Q: The target is a bacterial HPt domain-containing protein, or possibly one domain of it, and the binder is a nanobody.

Target: MRPSEYRQIIRDHLKSAYLLSDEKIDALLPGFLETLRSHLEDLEHVLNGSDMKAMNRRAGHTIKGALLNLGLKDLAAIALAIEKSCLDRKGRAEHAILVGKLKAEIEKII

Starting nanobody: EVQLLESGGGEVQPGGSLRLSCAASGSDIRFYLMSWYRQAPGKQREWVSTIIVLGTKRYAESVKGRFTISRDNAKNTLYLQMSSLRAEDTAVYYCARDSGFFESAGDEPDYWGQGTLVTVKP

What does the site look like?

A: It is mostly helical. Target L14, Y18, L28, F32 and L70, with L20 in a loop, offer hydrophobic surface, while R58, H61, T62 and N69 offer polar groups. Every structure and effect here is predicted, and none is measured. Numbering runs sequentially along each chain, not by an antibody scheme.

Q: How does the nanobody with F31→Y and D110→T stack up against the start on binding?

A: Ahead of it, as predicted, so it becomes the incumbent, the design later mutations build on. The start has no reliable pose to compare. Now Y31 in CDR1 lies against target G31 and F32, and T110 in CDR3 against target R58. Either mutation could be responsible.

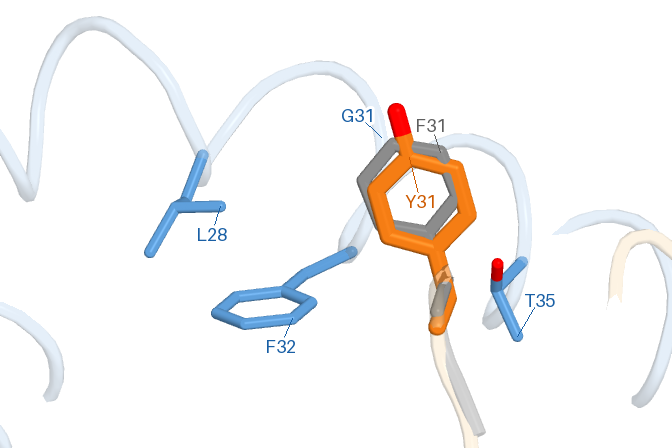
F31→Y near target G31 and F32, with the old side chain gray, the new one orange and target residues blue. In every panel, a dashed line is a polar contact in that particular model; the text goes by what most predictions agree on, which may be fewer bonds.

Q: Quick sanity check on F101→N with T110→E: gain, loss, or wash?

A: A large predicted loss, with no dependable pose. F101 in CDR3 sits among target F32, T35, A66, N69 and L70, a partly hydrophobic patch that a small polar asparagine probably fills poorly. Changing T110 beside target R58 may contribute.

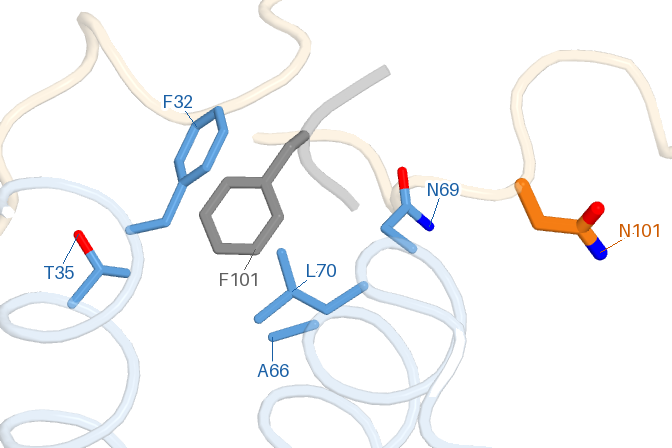
F101→N overlaid on the earlier pose, among target F32, A66 and L70.

Q: What is your best estimate for G100→Q with F102→Y: does the pair strengthen, weaken or preserve binding?

A: Weakens it greatly, by this estimate, and the placement becomes uncertain. In CDR3, G100 grazes target G65 and N69, while F102 nestles against target L14, Y18, L20 and F32. Glutamine may lack room, or tyrosine's hydroxyl may suit those oily neighbours poorly.

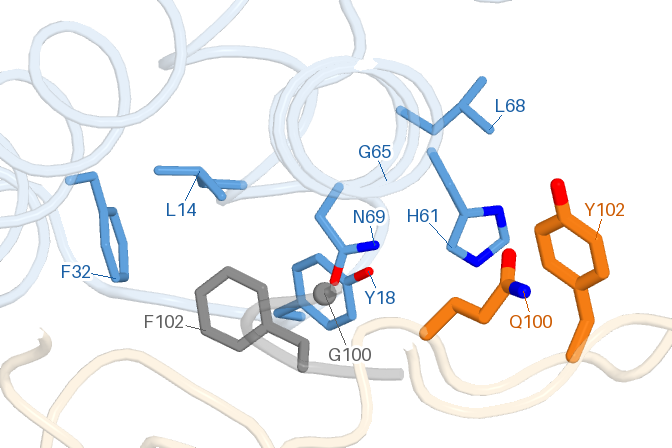
F102→Y and G100→Q overlaid on the earlier pose, near target L14, Y18, F32 and G65.

Q: Following L54→Y and Y111→W, how does the binder compare with the incumbent?

A: It is predicted to bind worse, without a settled pose. L54 in CDR2 touches target L20, and Y111 in CDR3 rests on target R58. Both replacements are bulkier, so crowding is plausible.

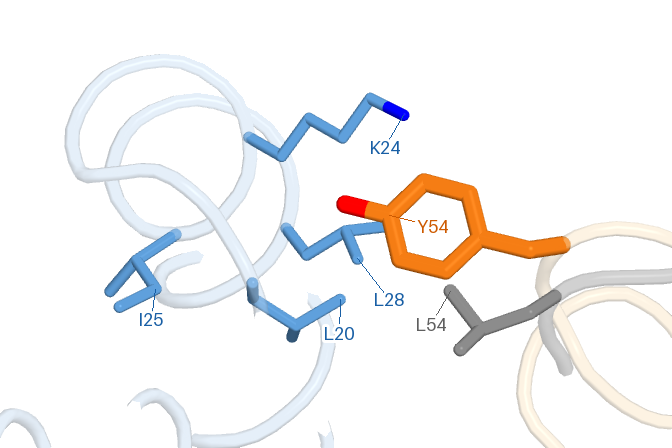
L54→Y beside target L20, K24 and L28.

Q: Is binding preserved, improved, or reduced following Y31→L, I52→N, L54→V and K57→T?

A: Improved, in the prediction, and all four carry forward. L31 keeps the contact with target G31 but not F32. The shorter V54 trades packing against target L20 for light touches on L20, K24 and L28. CDR2 positions 52 and 57 make no lasting contact before or after. These contacts do not explain the gain.

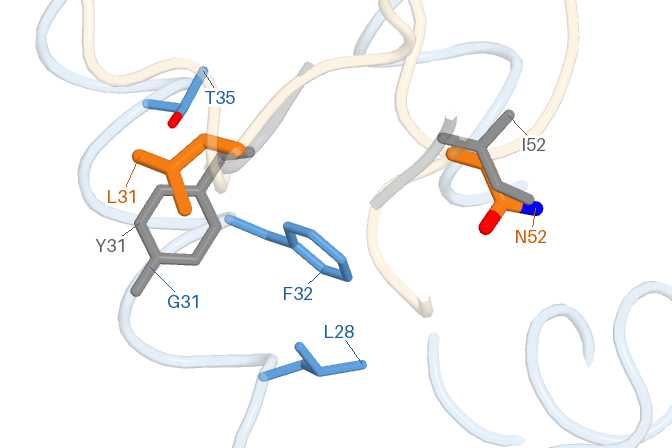
Y31→L and I52→N, with target L28, G31 and F32.

Q: How does the variant with T56→I, S99→D, A105→G and G106→P stack up against the incumbent?

A: Far behind it on predicted binding, with no trustworthy pose. In CDR3, S99 fits against target H61 and T62 and shares a backbone hydrogen bond with A66, while A105 touches target G65. Binder T56 and G106 have no stable contacts. A charge at 99 or a rigid proline could upset the loop, but neither is isolated.

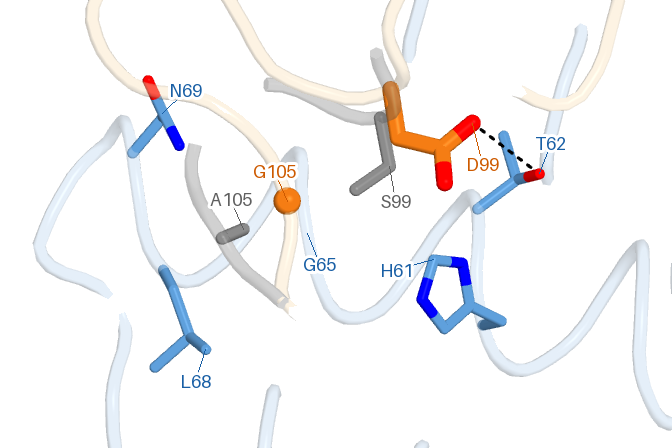
S99→D and A105→G near target H61, T62 and G65.

Q: Gain, loss, or wash for F101→Y, F102→Y, T110→I and Y111→F?

A: A heavy computed loss, and the pose is unresolved. Both phenylalanines gain hydroxyls around target F32, where burying polar groups may be costly. Binder T110, against target H61, and Y111, against target R58, both lose hydroxyls, which could also matter.

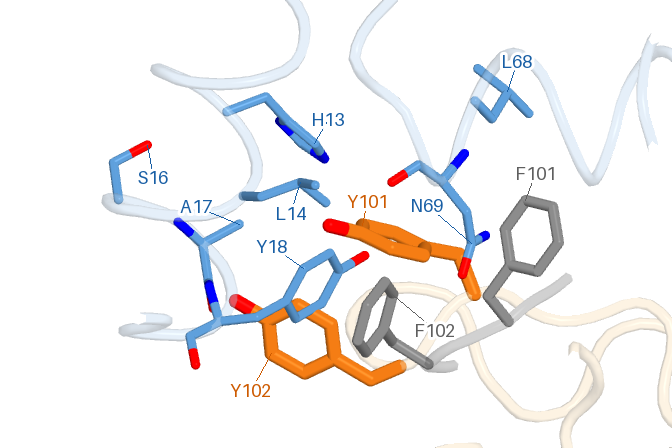
F101→Y and F102→Y overlaid on the earlier pose, near target L14, Y18 and N69.

Q: Would you estimate that G100→A with D107→E strengthens, weakens or preserves binding?

A: Weakens, by this estimate. A100 brushes target G65 and N69 just as glycine does. E107 in CDR3 gains a hydrogen bond to target H61, where D107 has no regular partner, but binder T110 loses its contact with that histidine. The new interaction may simply displace another.

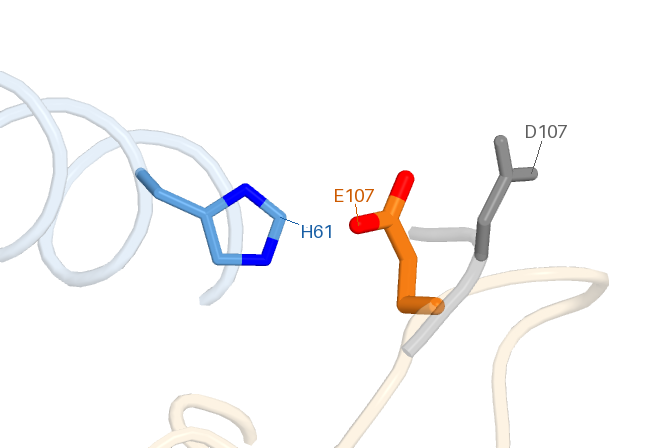
D107→E beside target H61.

Q: Following F101→L and Y111→Q, how does the binder compare?

A: It is expected to bind far worse, and cannot be placed reliably. Leucine stays hydrophobic but lacks the broad ring that meets target F32 and L70, and glutamine removes the ring lying on target R58. Aromatic shape may matter at either position.

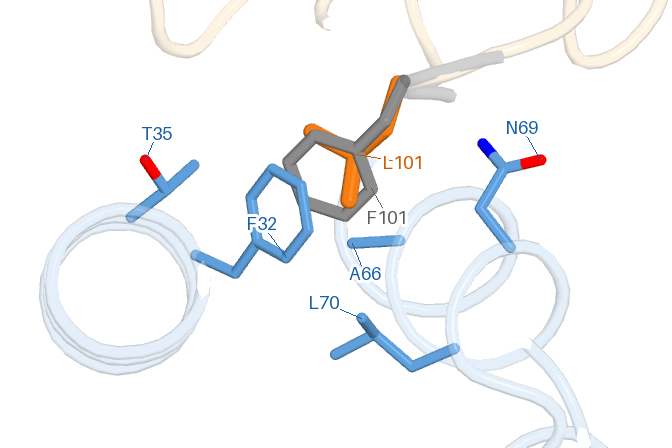
F101→L among target F32, T35 and L70.

Q: Is binding preserved, improved, or reduced following A105→G and T110→D?

A: Improved, as modelled, making this the incumbent. Position 110 regains its starting aspartate, which hydrogen-bonds to target H61 and T62, where threonine only leans on H61. A carboxylate plausibly suits those hydrogen-bond donors. G105 swaps alanine's packing against target G65 for glancing contact with G65, L68 and N69. The credit cannot be divided.

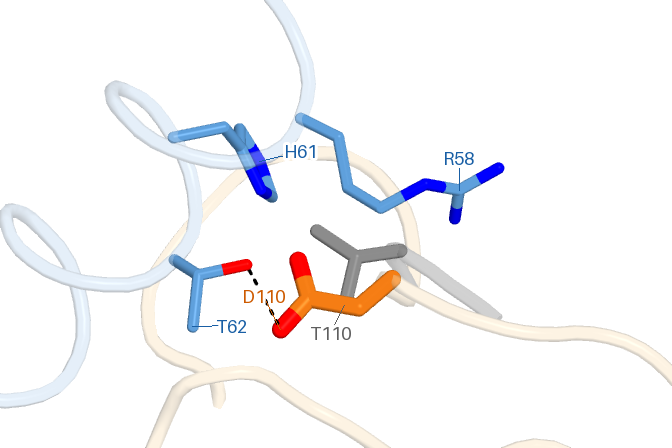
T110→D beside target R58, H61 and T62.

Q: How does the variant with Y32→T, V54→L, F101→V and E108→S stack up?

A: Far behind, by prediction, with no clear pose. It removes the CDR1 ring that meets target T35 and H39, as well as the F101 ring, so lost packing is a likely cause. Binder V54 only skims the target, and E108 bonds to target H61 through its backbone, so their roles are less clear.

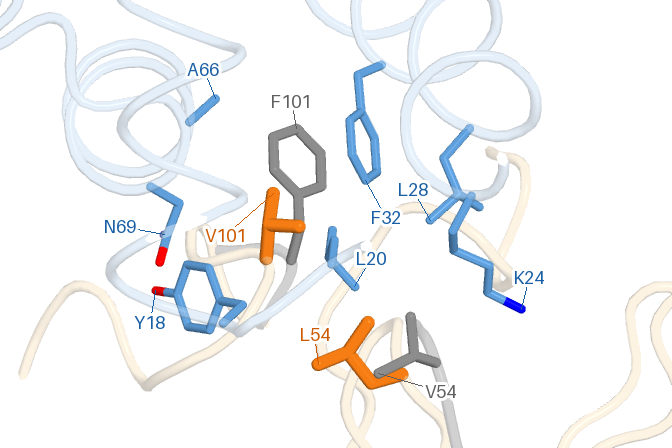
F101→V and V54→L, with target L20, L28, F32 and A66.

Q: Quick check on L31→F, S99→G, E103→D and D107→E: gain, loss, or wash?

A: A large modelled loss. F31 still touches target G31, but G99 gives up serine's snug fit on target H61 and T62 and the backbone bond to A66. In CDR3, D103 keeps its hydrogen bond to target Y18 and adds one to N69, but no longer packs against Y18. E107 gains a salt bridge to target K64 and a bond to H61, while binder D110 loses its own bond to H61. The added polar contacts apparently cannot offset the losses.

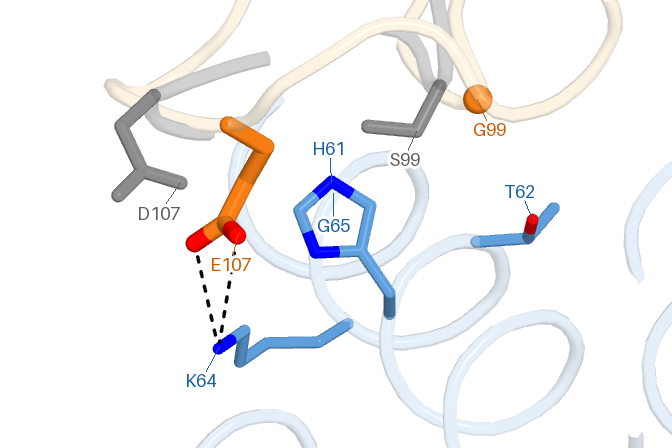
S99→G and D107→E near target H61, T62 and K64.

Q: Your best estimate for L31→S with F101→E: does it strengthen, weaken or preserve binding?

A: Weakens it sharply, by this estimate, leaving no credible pose. Glutamate would bring a charge beside target F32 and L70, which is probably costly, and serine offers target G31 less surface than leucine.

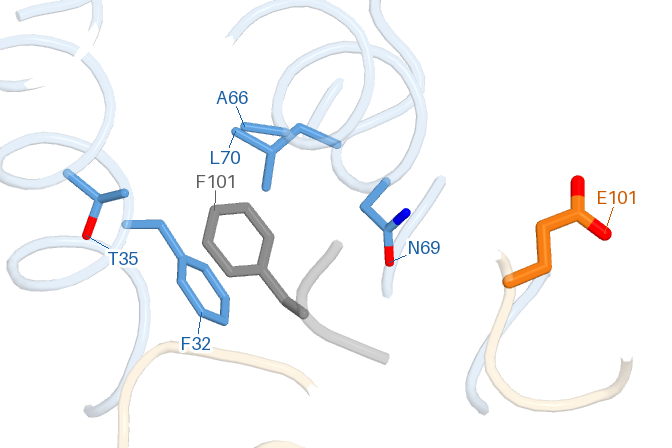
F101→E overlaid on the earlier pose, among target F32, A66 and L70.

Q: Following G105→H and G106→Y, how does the binder compare with the incumbent?

A: It is predicted to bind much worse. The glycines make only faint contact, whereas H105 meets target L68 and hydrogen-bonds to N69, and Y106 lies against target H61 and K64, bonding to the latter. These richer contacts do not explain the drop; perhaps the loop needs glycine's backbone freedom.

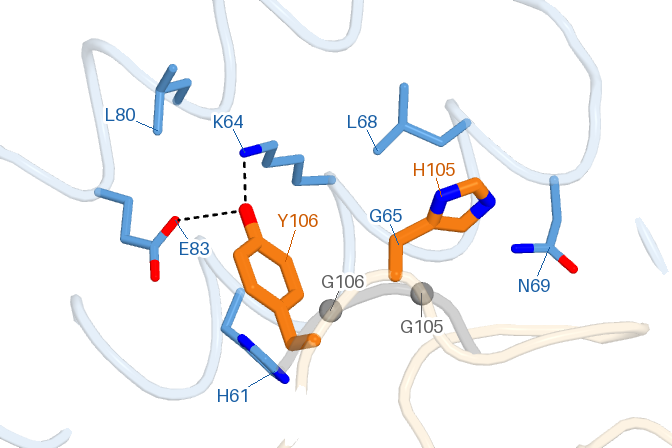
G105→H and G106→Y near target H61, K64, L68 and N69.

Q: Is binding preserved, improved, or reduced following F101→V and D107→T?

A: Greatly reduced, as computed, and the placement is unreliable. D107 only grazes target H61, so the likelier cause is that valine cannot span the patch around target F32, A66 and L70 as phenylalanine does.

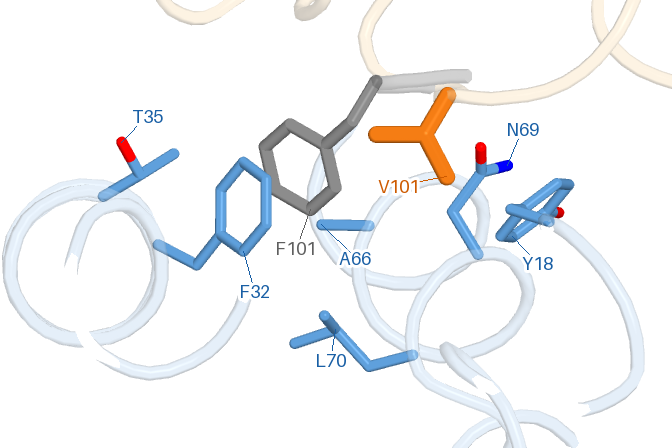
F101→V overlaid on the earlier pose, near target F32, A66 and L70.

Q: How does the variant with R97→L and D110→Y stack up?

A: Far behind the incumbent in predicted binding. L97 in CDR3 loses arginine's light touch on target H39 and T62. Y110 reaches target H39, D42, R58 and T62 but forfeits aspartate's hydrogen bonds to H61 and T62. Binder S99 also leaves target H61, and binder Y111 leaves target R58, suggesting that the large ring displaces its neighbours.

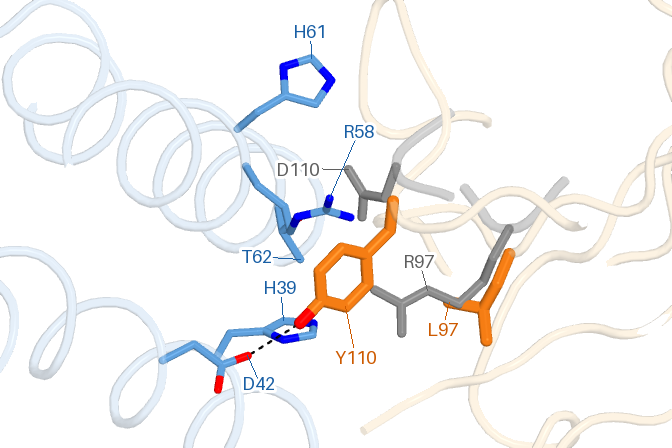
D110→Y and R97→L near target H39, D42, R58 and T62.

Q: Which design comes out best overall?

A: The incumbent from the step with A105→G and T110→D. It is predicted to bind far better than the start, with a confidently modelled interface. Its net mutations are F31→L, I52→N, L54→V, K57→T and A105→G.

Final nanobody: EVQLLESGGGEVQPGGSLRLSCAASGSDIRLYLMSWYRQAPGKQREWVSTINVVGTTRYAESVKGRFTISRDNAKNTLYLQMSSLRAEDTAVYYCARDSGFFESGGDEPDYWGQGTLVTVKP

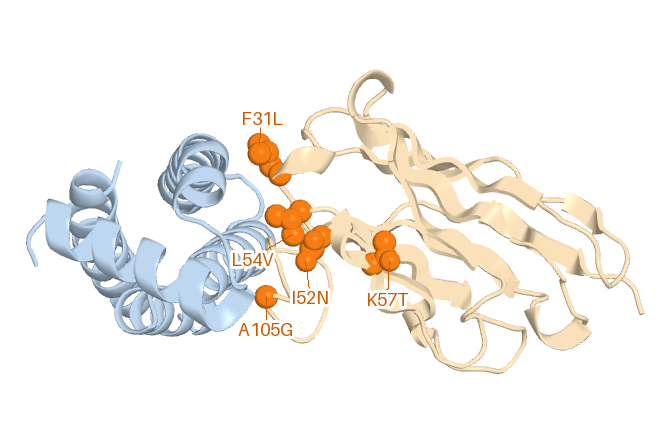
The final complex, with the target pale blue, the binder pale orange and side chains that differ from the start as orange spheres.

Q: What does this target want from a binder?

A: The predictions favor an interface carried by CDR3, with phenylalanines at 101 and 102 covering the hydrophobic surface around target F32 and their backbones bonding to target N69. At target H61 and T62, they favor short polar side chains, the binder's S99 and D110. Support comes from binder E103 on target Y18, Y111 on target R58, Y32 on target T35 and H39, and the aliphatic L31 and V53 on target G31 and F32.

They disfavor variants with smaller, charged or hydroxyl-bearing replacements for F101, tyrosine at 102, or added bulk at binder glycines 100, 105 and 106. Every step combines mutations, so these preferences are inferences. Extra contacts are not favored when they come at the expense of existing ones around target H61.